# Fitting a nanobody to a phage head completion protein

An exposed protein strand poses an awkward chemical problem. Its backbone offers hydrogen bonds, but water already satisfies them, and its greasy side chains often sit beside charges that are costly to bury. This nanobody faced such a surface on a phage head completion protein from the Rhizobium/Agrobacterium group.

Target sequence: MIDAGSLKERVALDKRARVSDGAGNYRSDFVEQFQRRAAFIYAGGSEAVVAERLQGRAILKVRLRKDVLSKTIGTDWQLRDVRRGTVYAIREADVVTDPLCVFLTVISGVAS

Starting nanobody: DVQLVESGGGLVHPGGSLRLSCAASGRTLSTITMGWFRQAPGKDREFVAAIRWSGGSTYYADSVQGRFTISRDNDKNSVYLQMNSLKPEDTAVYYCAASTLYYFTISPEGYDYWGRGTQVTVSS

All structures and outcomes here were computed predictions, with nothing measured at the bench. Numbering is sequential along each chain and follows no antibody scheme.

Initially, the binder's CDR2 loop paired backbone to backbone with target Ser20, while CDR3 did likewise with target Glu32. Each step made substitutions in the reference, meaning the best binder so far.

## Step 1: G55V and Y59D

In CDR2, Gly55 grazed target Asp21 and Gly22, while Tyr59 rested against target Ala17 and Val31. Predicted affinity fell sharply, and no reliable binding arrangement emerged. Aspartate probably suited that nonpolar patch poorly, though Val55 may have contributed.

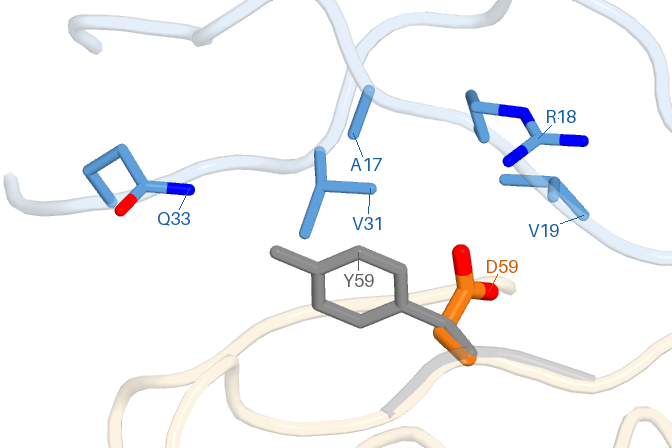
Y59D overlaid on the earlier pose, with the old side chain gray, the new one orange, and target residues including Ala17, Val19 and Val31 blue. Dashes in these pictures mark polar contacts in a single prediction; some don't hold up in repeat predictions, and the text doesn't count them.

## Step 2: F104N and I106V

Both CDR3 residues hydrogen-bonded to the backbone of target Glu32; Phe104 also covered target Val19 and Val31, and Ile106 met target Gln33. The modelled interface deteriorated badly, leaving the binder's placement uncertain. Smaller side chains may have stripped away the nonpolar cover supporting the backbone pairing.

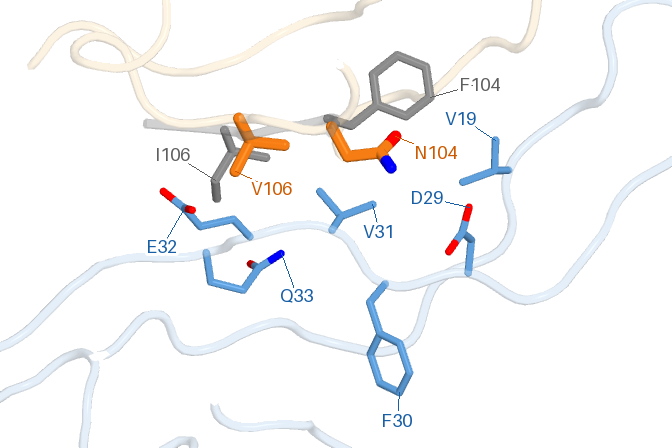
F104N and I106V overlaid on the earlier pose, near target Val19, Val31, Glu32 and Gln33.

## Step 3: G56Q and S107H

Gly56 in CDR2 skimmed target Asp21 and Gly22, and Ser107 in CDR3 brushed target Glu32. The variant was predicted to bind far more weakly. Without a dependable complex, neither substitution could be singled out.

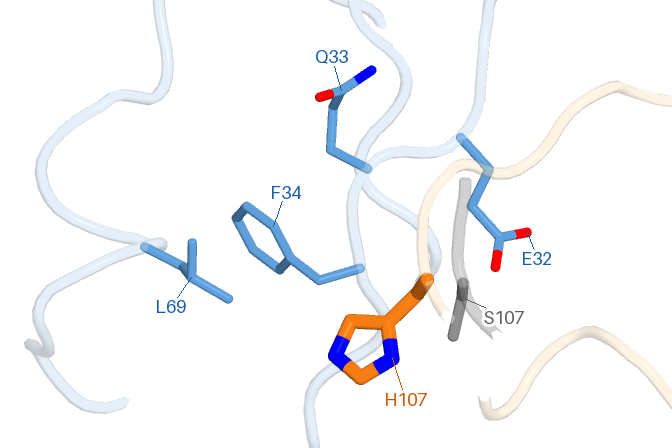
S107H beside target Glu32, Gln33 and Phe34.

## Step 4: S57V

Ser57 in CDR2 lay loosely along target Val19 through Gly22. Predicted affinity held about steady, so the reference stayed. Binder Val57 and Tyr59 both gained contact with target Val19, apparently for little net benefit.

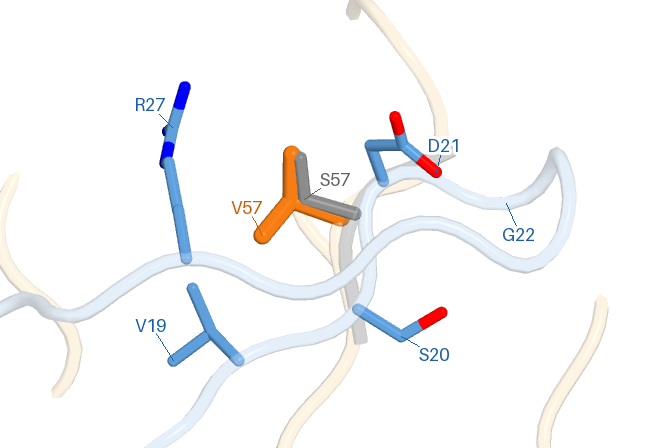
S57V alongside target Val19 through Gly22.

## Step 5: G55S, G56Y and I106N

The two glycines bordered target Asp21 and Gly22, while Ile106 engaged target Glu32 and Gln33. These substitutions were predicted to diminish binding greatly, and no convincing complex formed. Losing isoleucine's nonpolar surface or the glycines' flexibility could have been responsible.

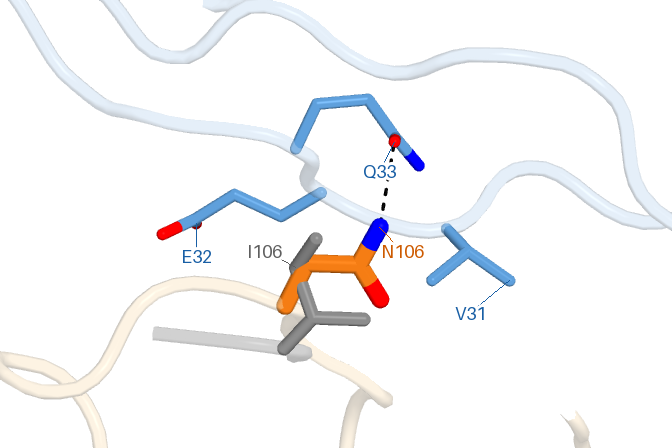
I106N near target Val31, Glu32 and Gln33.

## Step 6: S57T and S107K

Both serines made only glancing contacts, Ser57 with target Val19 through Gly22 and Ser107 with target Glu32. Predicted affinity fell steeply, with no trustworthy placement. Since position 57 had tolerated valine, which resembles threonine in shape, lysine was the likelier culprit.

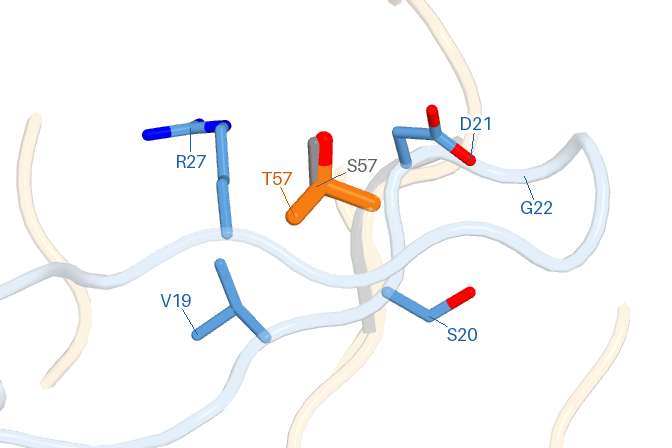
S57T near target Val19, Ser20 and Asp21.

## Step 7: Y102N

Tyr102 in CDR3 had no lasting contact with the target. Predicted affinity rose, and Y102N entered the reference. Asn102 made no steady contact either, so the contacts left this gain unexplained; an effect on loop shape was one possibility.

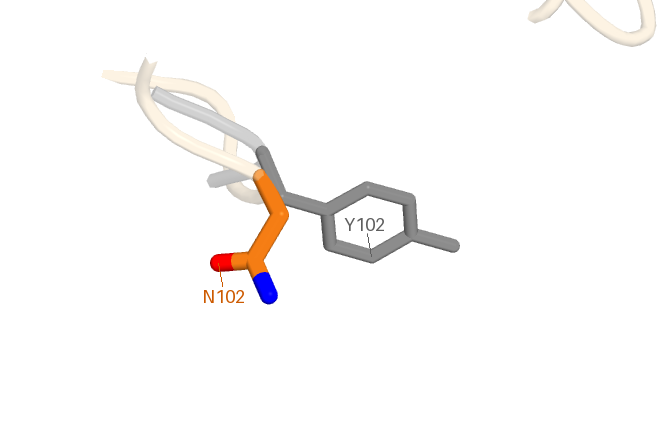
Y102N, with no target residue close enough to draw.

## Step 8: G55Y, G56Y and Y103E

The glycines again sat lightly against target Asp21 and Gly22, while CDR3's Tyr103 leaned on and hydrogen-bonded to target Glu32 and Arg80. The modelled interface deteriorated severely, and the binder found no clear position. Glutamate may have repelled target Glu32, or the new tyrosines may have strained CDR2.

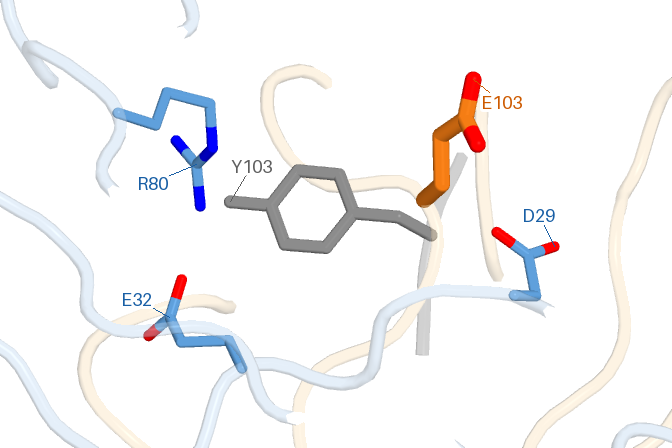
Y103E among target Asp29, Glu32 and Arg80.

## Step 9: L29F, T58A and T105S

Binder Leu29 in CDR1 had no steady target partner. Thr58 paired with target Ser20 through its backbone, and Thr105 touched and hydrogen-bonded to target Glu32. This combination was predicted to bind more tightly and became the reference.

Ala58 and Ser105 preserved those interactions. Binder Glu109 gained a salt bridge to target Arg10 and contact with target Gln35, while binder Tyr103 released target Glu32. CDR3 seemed to have resettled, though no single substitution could take credit.

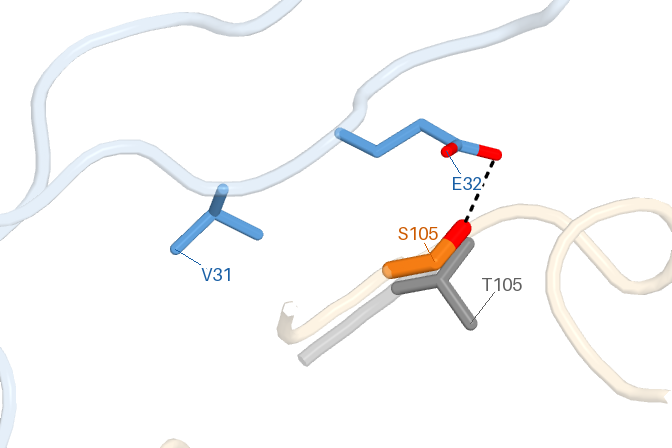
T105S beside target Val31 and Glu32.

## Step 10: F104L and S107R

Phe104 spanned target Val19 and Val31, while Ser107 grazed target Glu32 through Phe34. A large fall in predicted affinity followed. Leu104 kept its backbone bond but lost target Val19. Arg107 settled against target Gln33 and Phe34, and binder Glu109 lost target Arg10 and Gln35. Both leucine's shorter reach and arginine's bulk plausibly mattered.

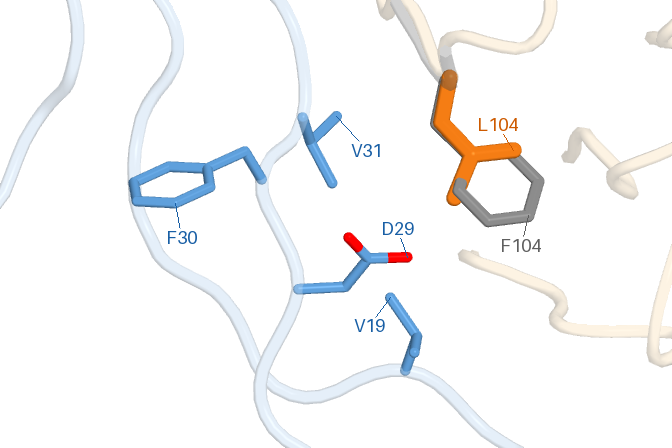
F104L near target Val19 and Val31.

## Step 11: F104W

This time Phe104, lying across the target's two valines, changed alone. The substitution was predicted to diminish binding. Tryptophan retained both valines and added a hydrogen bond to target Asp29, but binder framework residue Gln65 lost its bond to target Tyr26. The larger ring may have shifted the nanobody's seating.

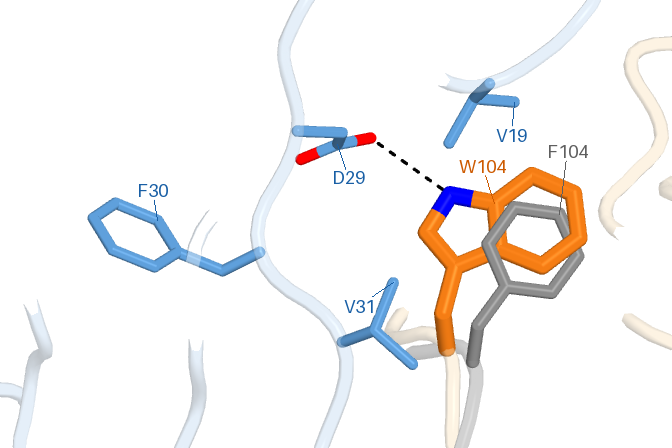
F104W beside target Val19, Asp29 and Val31.

## Step 12: T33I and L101I

Binder Thr33 in CDR1 lacked any steady target contact, and Leu101 in CDR3 only brushed target Arg80. The modelled interface improved, and both substitutions were carried forward. Neither isoleucine added contacts, but binder Tyr103 now lay against target Phe30 and hydrogen-bonded to target Gln78, suggesting an indirect effect on CDR3's position.

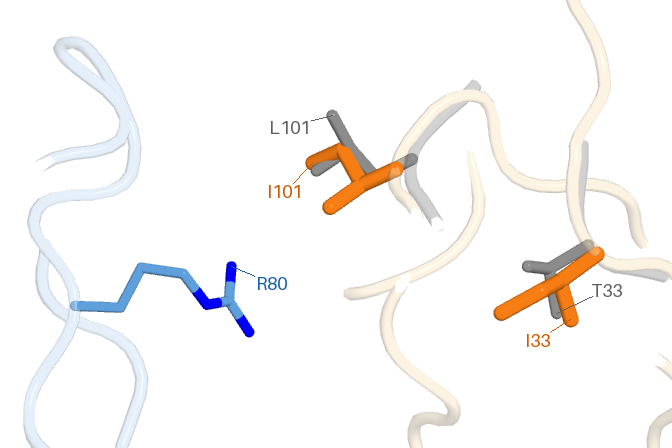
L101I and T33I, shown with target Arg80.

## Step 13: A58T, S105L and S107N

Ala58 paired with target Ser20, Ser105 hydrogen-bonded to target Glu32, and Ser107 skimmed target Glu32 through Phe34. The variant was predicted to bind much more weakly. Thr58 kept the backbone pairing, but leucine, lacking a hydroxyl, lost the bond to target Glu32. Binder Glu109 also let go of target Arg10 and Gln35. These polar losses probably contributed.

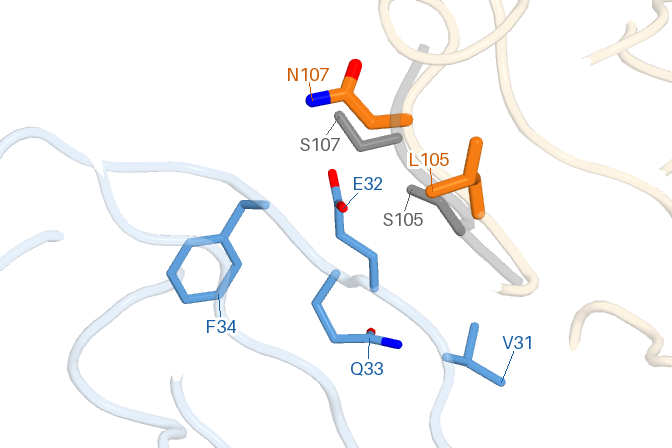
S105L and S107N along target Val31 through Phe34.

## Step 14: G56L

Gly56 made faint contact with target Asp21 and Gly22. Predicted affinity was essentially unchanged, and the reference kept glycine. Leucine merely grazed target Ser20 through Gly22, suggesting that this position had room for a side chain but little to grip.

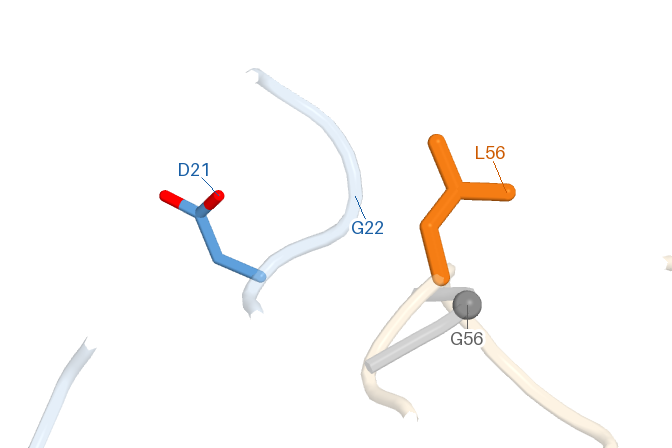
G56L near target Asp21 and Gly22.

## Step 15: Y103H, S105N and I106L

Tyr103 engaged target Phe30, Gln78 and Arg80, while Ser105 and Ile106 held the target strand around Glu32 and Gln33. Predicted affinity fell heavily.

His103 hydrogen-bonded to target Glu32 and Arg80 but abandoned Phe30 and Gln78. Asn105 and Leu106 kept their predecessors' contacts, with leucine adding target Val31. Elsewhere, binder Glu109 lost its partners, and binder Arg52 approached the like-charged target Arg27. The local gains apparently came with a poorer overall fit.

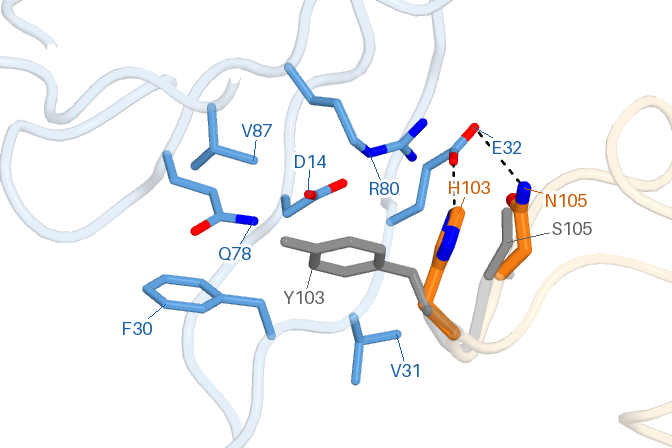
Y103H and S105N near target Phe30, Glu32, Gln78 and Arg80.

## Step 16: Y59F and S107Y

Tyr59 covered target Ala17, Val19 and Val31, and Ser107 lightly met target Glu32 through Phe34. The modelled interface deteriorated. Phe59 preserved its patch, and Tyr107 pressed against target Glu32, Phe34 and Gln35. However, binder Tyr103 lost target Phe30 and Gln78, and the salt bridge to target Arg10 broke. Bulk at 107 may have displaced CDR3.

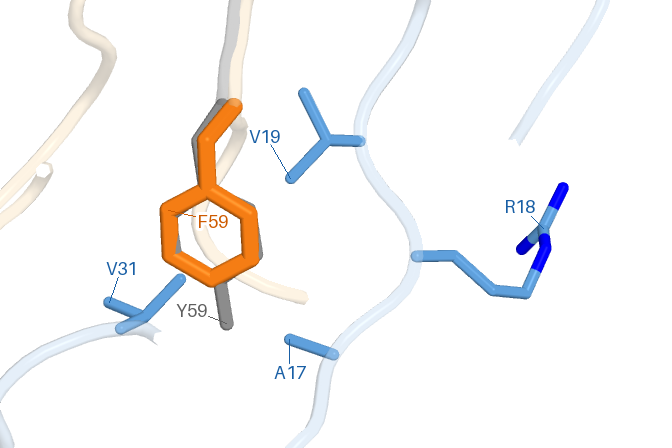
Y59F beside target Ala17, Val19 and Val31.

## Step 17: Y59Q

Tyr59, resting on the same nonpolar patch, now changed alone. The variant was predicted to bind more weakly. Glutamine retained only target Val31, and although binder Ser57 gained target Asp21, binder Tyr103 lost target Phe30. A slim polar chain seemed a poor replacement for a broad ring.

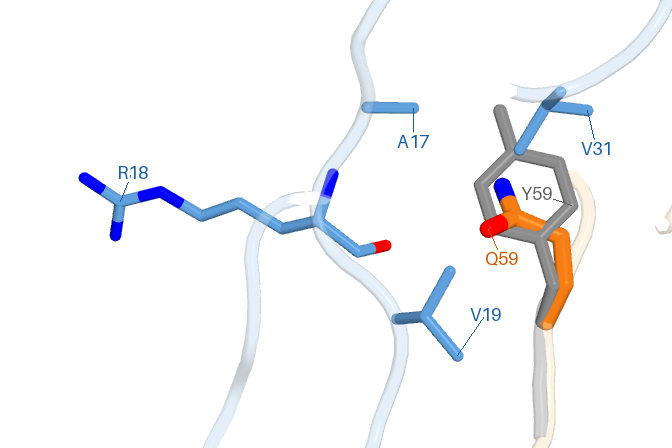
Y59Q near target Ala17, Val19 and Val31.

## Step 18: F104W

Phe104 still bridged target Val19 and Val31 in the updated reference. Predicted affinity fell with tryptophan, as before. The bond to target Asp29 reappeared, but this time binder Tyr103 lost target Phe30 and Gln78. In both backgrounds, the bigger ring appeared to cost contacts elsewhere.

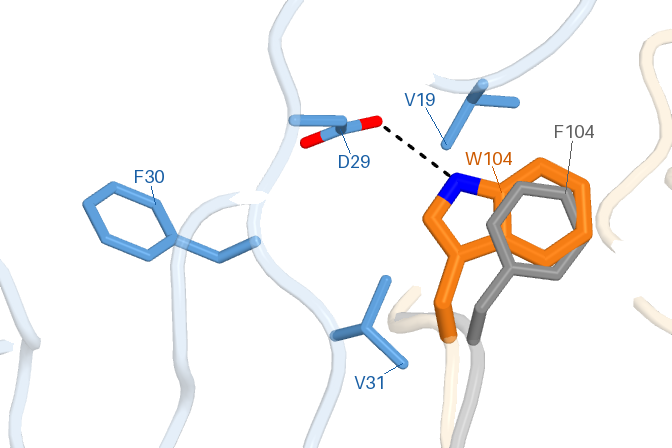
F104W among target Val19, Asp29, Phe30 and Val31.

## Step 19: S57T, Y103W and F104G

Ser57 brushed target Val19 through Asp21, Tyr103 met target Phe30, Gln78 and Arg80, and Phe104 covered the target valines. Together, the substitutions were predicted to diminish binding drastically, leaving no credible arrangement. Removing the ring at 104 was a likely cause, though it was not isolated.

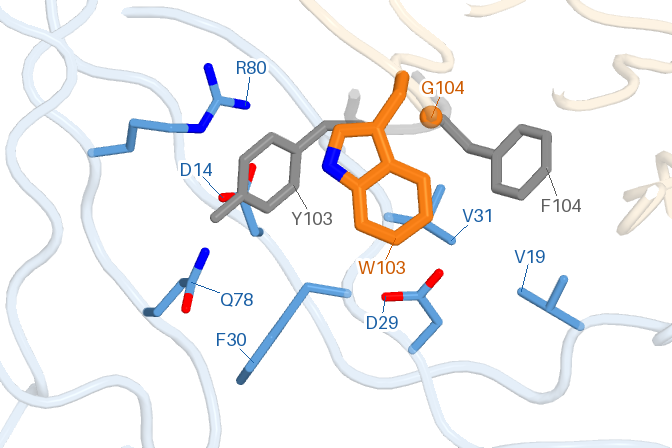
Y103W and F104G overlaid on the earlier pose, near target Val19, Phe30, Val31 and Arg80.

## The final design

The best design came from step 12 and carried L29F, T33I, T58A, L101I, Y102N and T105S. Its predicted affinity was far above that of the start, and its interface was modelled with confidence.

Final sequence: DVQLVESGGGLVHPGGSLRLSCAASGRTFSTIIMGWFRQAPGKDREFVAAIRWSGGSAYYADSVQGRFTISRDNDKNSVYLQMNSLKPEDTAVYYCAASTINYFSISPEGYDYWGRGTQVTVSS

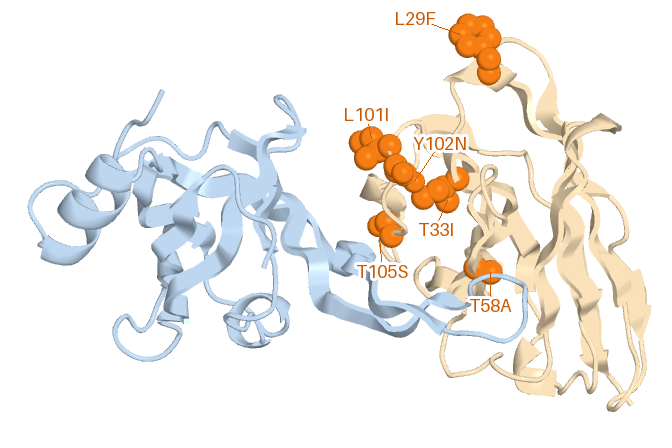
The final complex, with the target pale blue, the binder pale orange, and side chains differing from the start as orange spheres.

## What this target wants

The predictions favored backbone pairing flanked by aromatic rings. Binder position 58 paired with target Ser20, and positions 104 and 106 with target Glu32. Binder Tyr59 and Phe104 covered the target's Ala17, Val19 and Val31 patch, where tyrosine outperformed glutamine at 59 and phenylalanine outperformed tryptophan at 104.

Around that core, the favored binder had tyrosine at 103 for target Phe30, Gln78 and Arg80, a small hydroxyl side chain at 105 for target Glu32, and isoleucine at 106 against target Gln33. Binder Glu109 and Arg52 formed salt bridges with target Arg10 and Asp29, respectively, and binder Gln65 hydrogen-bonded to target Tyr26.

The predictions discouraged removing those rings or enlarging binder Ser107, although that serine never changed alone. Extra nonpolar bulk at 56 or 57 bought little. What they favored was keeping the core contacts intact while adjusting the loop residues around them.